# Side-chain replacements in a minibinder against a HEPN domain-containing protein

The target, a HEPN domain-containing protein from Sphingomonadaceae: MREQSRNDEDLGVRYLQMALQHGRAARVLLDGNQIEAPFWHCVGHALELSLKALLERQGYDEMDLMHLVNHHLHRAEQYYRARSPDSKLISDEASQLVRELSCYHARLDFRYPCLFPVVSLPEPAGAERVLDVHLTTLADHFGGLTRDRS

The starting design, a 72-residue minibinder: SPYLAEMLSEELLDLYFELVTSVLGGASPEKIRKLLQKATDFYDEYRKYFDNETSMFFMFAKNKAEKYLAAN

Co-folded model of the target and the binder:
């Protein structure tokens, strides 16, 4: 029996809903040609939240998720795959995006004024497309949570 | 040094995650005992470097492993 609160939804759904919100924010910034640190923060944070949603479905609780994946996108994916090695919910393209952003995200490079190596970041529109497909795949898996399309 | 405390906290987090992942995956009690002992030894040796929050999260993982062992 699942304990429910004010939202009447489980924690994994809440994480995915927040991931979708960040994905929408990334798209707005992309469409506005504002490809700066806030855009990359939204992409990285959407990936983080989506990985937390997947881990929640594997039985990790809120305490685990607060500390397990906070800075380390690639570790979050590694832990998910340890228990779901054949899963197709994380595409090869999404896995590559996770690897490309993981070190910058872990260092908080997108949240604070710092010098970061822009030459290592993927092409922004491509990254947003990969994120959008990834989040849509997860939303469908979680019972039809659907991101708005523009 | 601030680098040492950070490095030790990251290692403790890795040990915590390995333990919790193994419990969730239904690993043998023998494996869980070994992982729990390894994590506990590391925690006890370097306890003074961990803040209260880190210590609390480690204790949650320890409790989960102990409940698993008691049930199996």

The site is mostly helical. It combines the target's hydrophobic and aromatic M63, M66, H67, L68 and Y79 with its charged D64, R75 and R83, while a loop contributes G59 and Y60. The binder meets this surface with L13, D14, Y16, F17, V20, T21 and L24 on helix 1, and with F57, F60 and K64 on helix 3.

Every structure here is predicted, and every binding outcome is inferred from those predictions rather than measured. Each round makes one replacement in the current lead, which at first is the starting design.

## Round 1: F60V

With F60V installed, the design is predicted to be a roughly equivalent binder. On helix 3, the binder's F60 rests against target M63, whereas the shorter valine finds no lasting partner. That contact appears dispensable in this setting. The starting design remains the current lead.

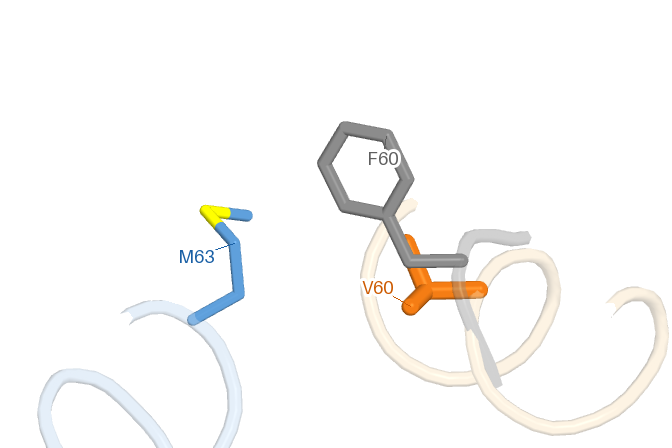
F60V beside target M63, with the old side chain in gray, the new one in orange and the target in blue. Here and below, any dashes link polar atoms that lie close in one sampled model; the description keeps to bonds found in a majority of the models.

## Round 2: F17L

The F17L change seems to hurt predicted binding. F17, on helix 1, lies against target L68 and Y79, and with leucine the binder cannot be placed reliably. Leucine is also hydrophobic, so the ring's particular size and flat shape probably matter. F17 stays.

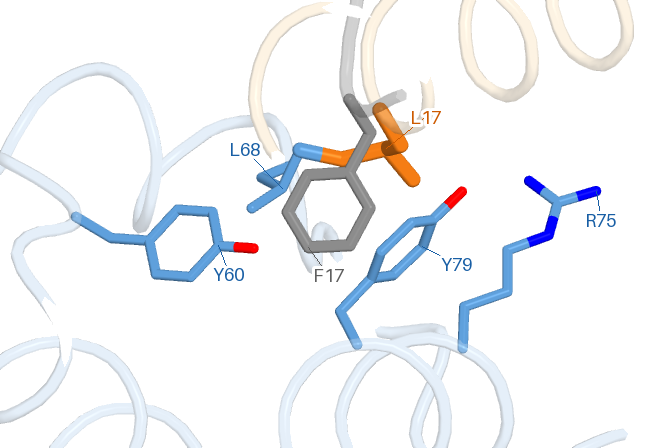
F17L among target Y60, L68, R75 and Y79.

## Round 3: F17S

Binding after F17S is predicted to be weaker. Again the model settles on no dependable arrangement. Small, polar serine presumably cannot cover the hydrophobic surface of target L68 and Y79 as phenylalanine does, and the replacement is dropped.

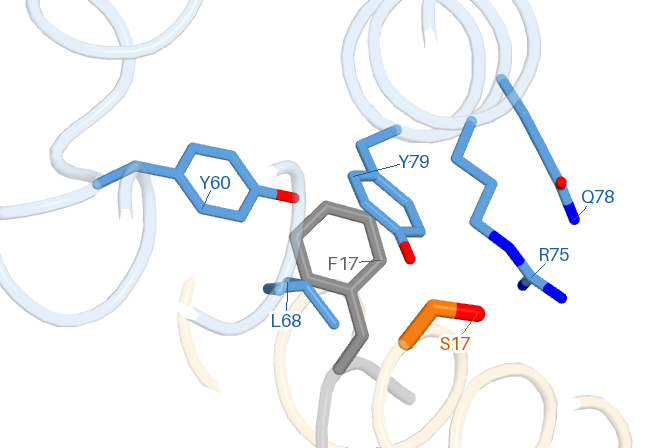
F17S with target Y60, L68, R75, Q78 and Y79.

## Round 4: Y16F

Should Y16F be made, recognition of the target is expected to continue essentially unaltered. Y16, on helix 1, touches target D64 and hydrogen-bonds to it; phenylalanine lacks the hydroxyl and only grazes target Y79. The binder also shifts, its V20 trading target Y60 for L68 and Y79. Gains may offset losses, and the current lead is unchanged.

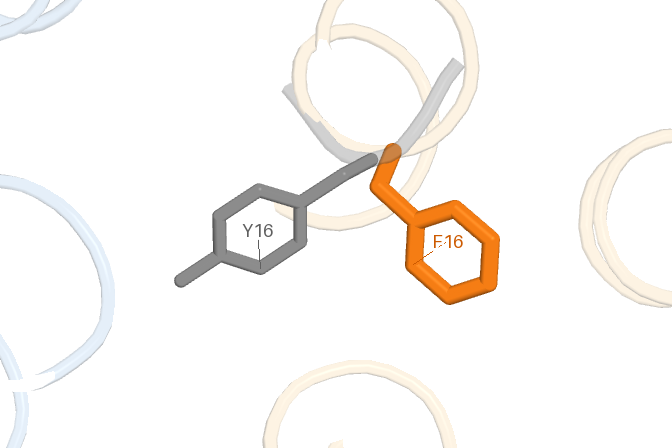
Y16F, with the old binder laid onto the new pose and no target residue close enough to draw.

## Round 5: G25W

When it comes to G25W, modelled binding gets far better. Glycine, on helix 1, hardly reaches target R83, while tryptophan spreads across target Q58, Y60 and R83. Its broad indole suits both an aromatic neighbor and the long side chains of glutamine and arginine, which likely explains the gain. Binder L13 also picks up target Y79 and binder F17 reaches target A82, although binder T21 leaves R83. This variant becomes the current lead.

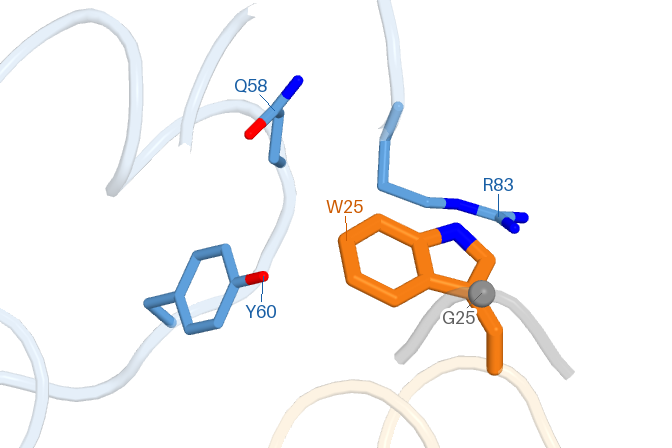
G25W with target Q58, Y60 and R83.

## Round 6: F57A

F57A, compared with the current lead, is predicted to reduce affinity. From helix 3, F57 covers target M63, M66 and H67, but alanine retains only H67. Flexible methionines mold well around an aromatic ring, and losing them is the likely cost. Binder L13 also parts from target Y79. F57 is kept.

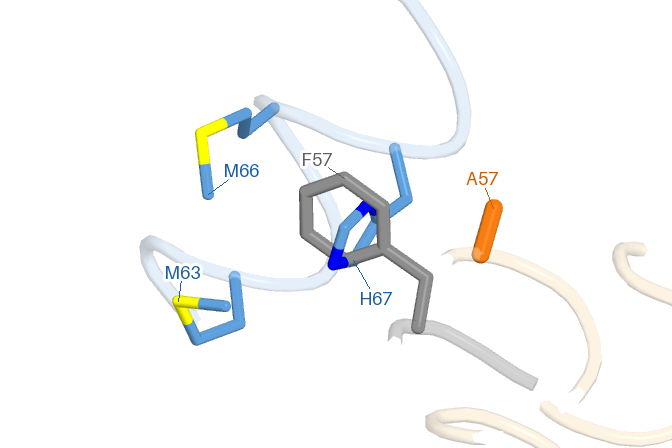
F57A beside target M63, M66 and H67.

## Round 7: T21D

With T21D installed, the design is expected to prove a far inferior binder. T21, on helix 1, hydrogen-bonds to target Y60, and the aspartate variant yields no trustworthy pose. One possibility is that a carboxylate is too costly to strip of water amid the surrounding hydrophobic side chains. Threonine remains.

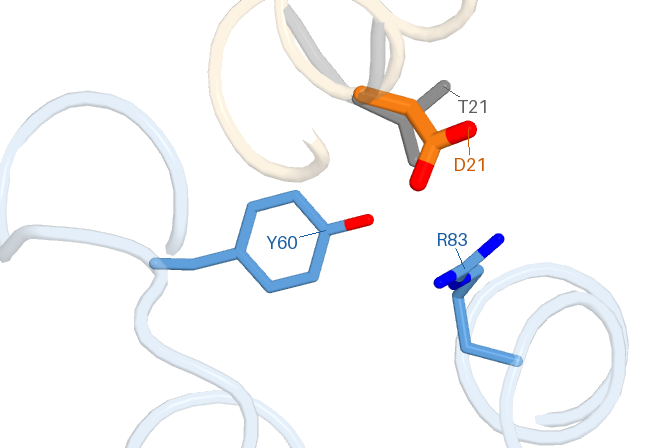
T21D laid onto the earlier design's pose, near target Y60 and R83.

## Round 8: L13F

The L13F change seems to help computed binding. Leucine, on helix 1, contacts target H67 and Y79; phenylalanine lies against target R75, Q78 and Y79, and the pose shifts. Binder F17 gains target Q78, and binder V20 gains target L68 and Y79.

The added packing apparently outweighs two lost polar links: the salt bridge from binder D14 to target R75 and the hydrogen bond from binder Y16 to target D64. L13F joins G25W in the current lead.

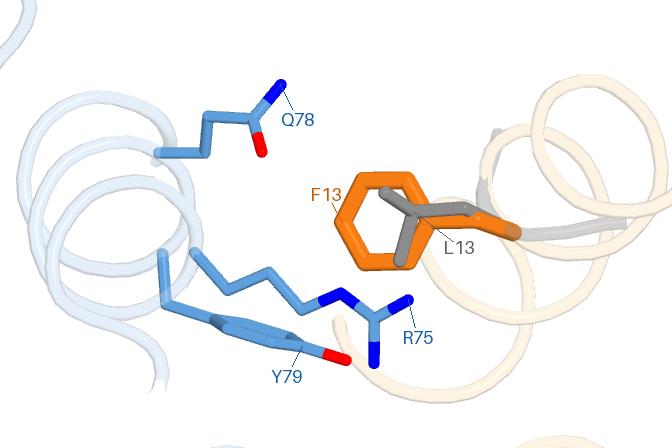
L13F with target R75, Q78 and Y79, the old binder laid onto the new pose.

## Round 9: F13N

Binding after F13N is predicted to be far weaker. Where the ring spans target R75, Q78 and Y79, asparagine merely brushes R75. A short amide probably offers too little nonpolar surface for this patch. Farther along the helix, binder W25 loses target Q58. F13 is retained.

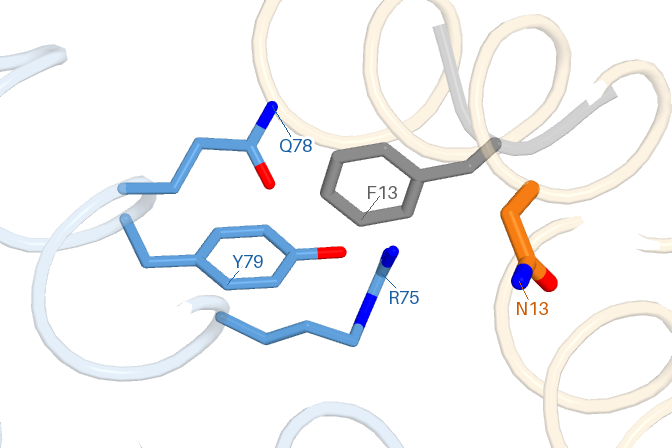
F13N beside target R75, Q78 and Y79.

## Round 10: K64Q

Should K64Q be made, predicted recognition deteriorates sharply. The binder's K64, on helix 3, forms a salt bridge with the target's D64. Glutamine still hydrogen-bonds there but offers no complementary charge. Binder W25 also loses target Q58 and Y60, and binder F60 loses target M63, suggesting that the charge pair helps seat both helices. Lysine stays.

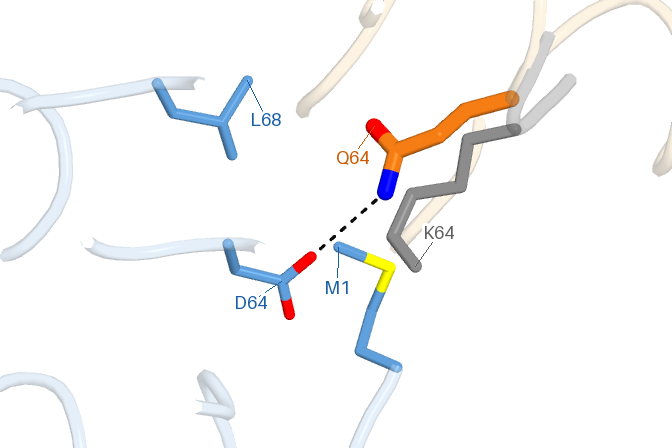
K64Q with target M1, D64 and L68.

## Round 11: Y16L

As for Y16L, modelled binding gets much worse. In the current lead, Y16 only skims target R75 and Y79, and leucine makes no persistent contact, so the direct contacts explain little. However, binder V20 loses target Y79, and binder W25 loses target Q58 and Y60. Given the earlier tolerance of phenylalanine, a ring here may support neighboring packing. Y16 is kept.

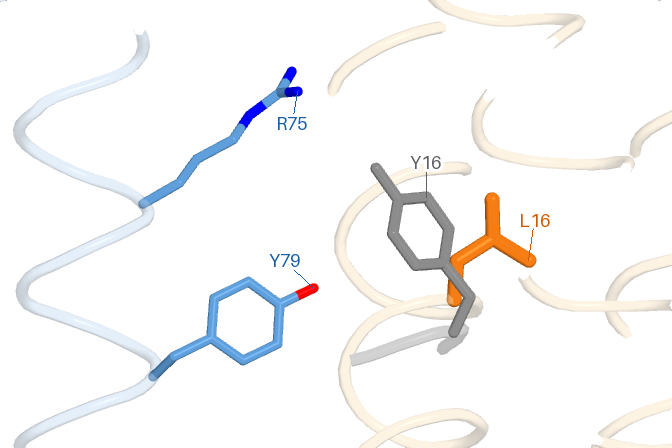
Y16L near target R75 and Y79.

## Round 12: F60T

F60T, compared with the current lead, is predicted to reduce affinity greatly. Binder F60 now nestles against target M63, D64, H67 and L68, and threonine leaves the binder's placement uncertain. Similarly sized valine is tolerated in round 1, where the ring meets only M63. Either the ring's expanded role or threonine's polarity could explain the contrast. The current lead stands.

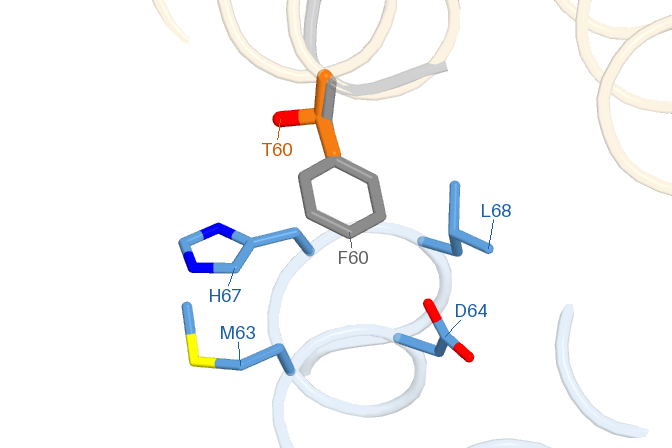
F60T laid onto the earlier design's pose, with target M63, D64, H67 and L68.

## Round 13: K64L

With K64L installed, the design is predicted to be an inferior binder. The salt bridge to target D64 disappears, and leucine establishes nothing stable in its place. As with glutamine, binder W25 loses target Q58 and Y60, and binder F60 loses target M63. Both results point to the positive charge, so K64 remains.

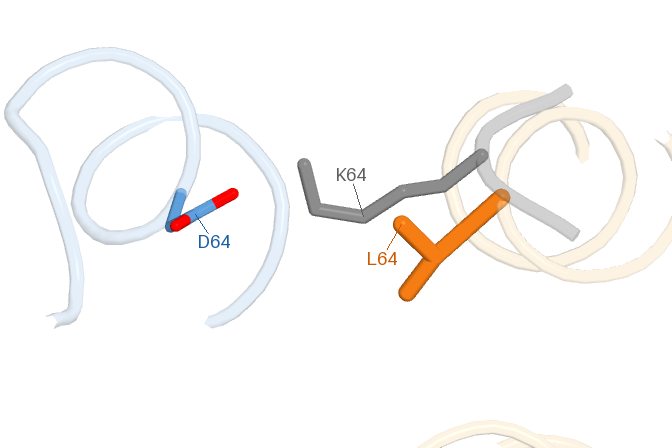
Binder replacement K64L opposite target D64.

## Round 14: F13D

The F13D change seems to hurt predicted binding badly. Aspartate forms a salt bridge with target R75 but gives up the ring's packing against R75, Q78 and Y79. Binder V20 and W25 shed contacts too. A charge pair appears to be a poor substitute for broad nonpolar contact here, and the variant is set aside.

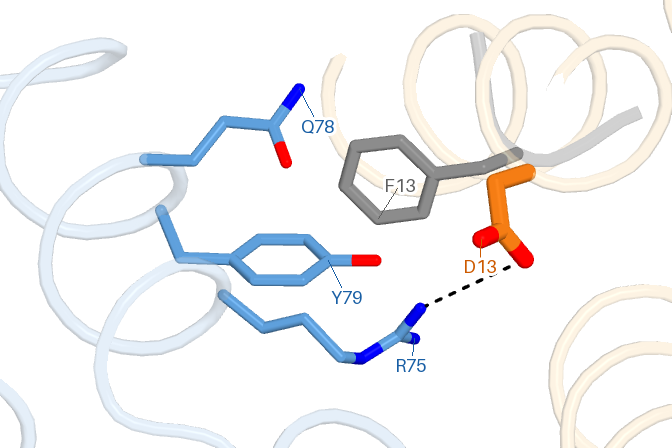
F13D with target R75, Q78 and Y79.

## Round 15: F13R

Binding after F13R is computed to be much weaker. Arginine keeps contact with target R75 and Y79, trades Q78 for L68, and hydrogen-bonds to the backbone of target H67. It also brings its positive charge close to R75. The binder shifts, pulling its F17 off target Q78 and its V20 off target L68 and Y79. Repulsion and lost packing plausibly outweigh the new contacts. F13 stays.

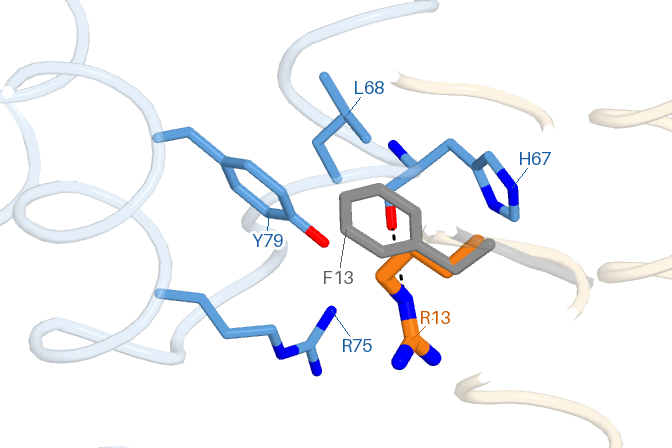
F13R with target H67, L68, R75 and Y79, the old binder laid onto the new pose.

## Round 16: F17Y

Should F17Y be made, recognition is expected to deteriorate severely. Tyrosine preserves phenylalanine's packing with target Q78, Y79 and A82 and adds a hydrogen bond to the Q78 backbone. These contacts do not explain the result, though burying a hydroxyl can cost more than its bond repays. F17 is retained.

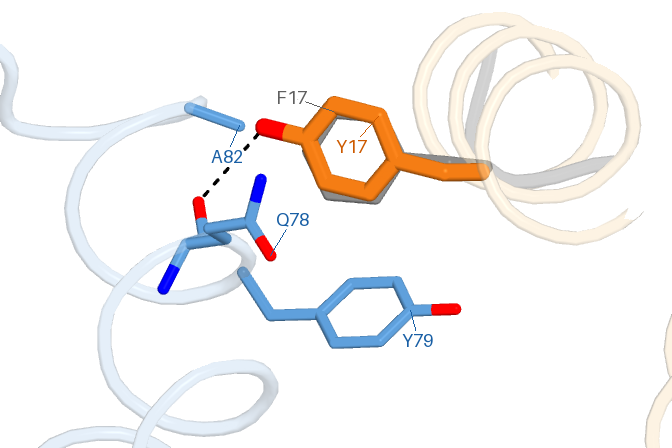
F17Y beside target Q78, Y79 and A82.

## Round 17: L24M

When it comes to L24M, predicted binding gets better. Both side chains reach from helix 1 to target Y60. Elsewhere, binder Y16 gains a hydrogen bond to target R75, and binder T21 meets target A82. Unbranched, flexible methionine may let the helix settle more comfortably. L24M is carried into the current lead.

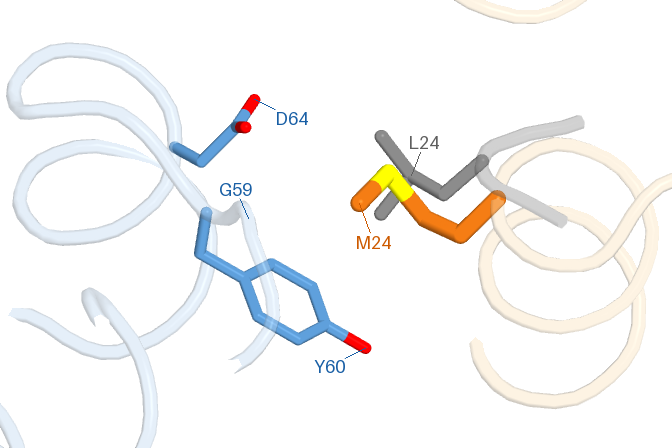
L24M with target G59, Y60 and D64.

## Round 18: F17W

F17W, compared with the current lead, is predicted to reduce affinity steeply. Phenylalanine fits against target Q78 and Y79, whereas tryptophan gives no reliably modelled complex. The larger indole may not fit the available space, and the replacement is not kept.

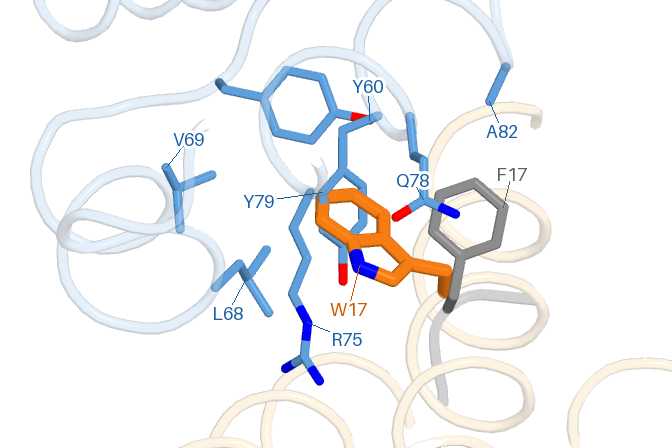
F17W laid onto the earlier design's pose, among target residues including L68, R75, Q78, Y79 and A82.

## The resulting design

The best design overall carries L13F, L24M and G25W and is predicted to bind far better than the start, with a confidently modelled interface.

Its sequence: SPYLAEMLSEELFDLYFELVTSVMWGASPEKIRKLLQKATDFYDEYRKYFDNETSMFFMFAKNKAEKYLAAN

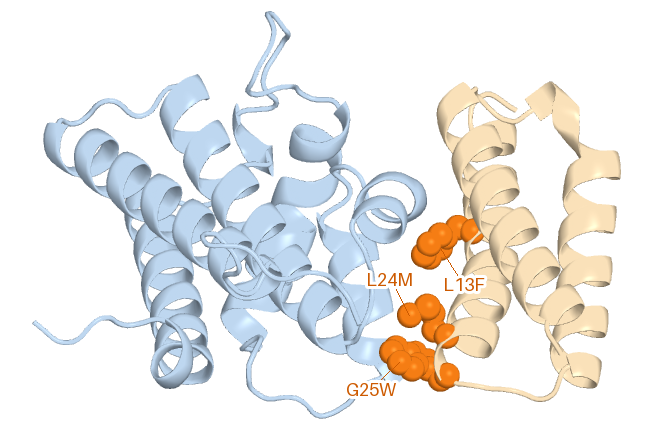
The whole final complex, with the target in pale blue, the binder in pale orange and the side chains that differ from the start as orange spheres.

## What this target wants from a binder

On binder helix 1, the predictions favor broad hydrophobic packing: F13 against target R75, Q78 and Y79, and W25 across target Q58, Y60 and R83. Between them, position 17 prefers phenylalanine to every alternative tried. Methionine is favored over leucine at 24, beside target Y60, and an aromatic ring appears useful at 16. The binder's small, uncharged V20 and T21 fill in around target L68, Y79 and A82.

On helix 3, the predictions favor phenylalanines at 57 and 60, around target H67, and a positive K64 opposite target D64. Binder E53 hydrogen-bonds to target N70 and H72 in the final model, although its contribution is untested.

The predictions argue against polar or charged residues at 13, aspartate at 21, a neutral residue at 64, and trading away the rings at 16, 57 or 60 in this final arrangement. An added hydrogen bond or salt bridge is not enough on its own: the models favor well-fitted aromatic packing, supported by the charge pair with target D64.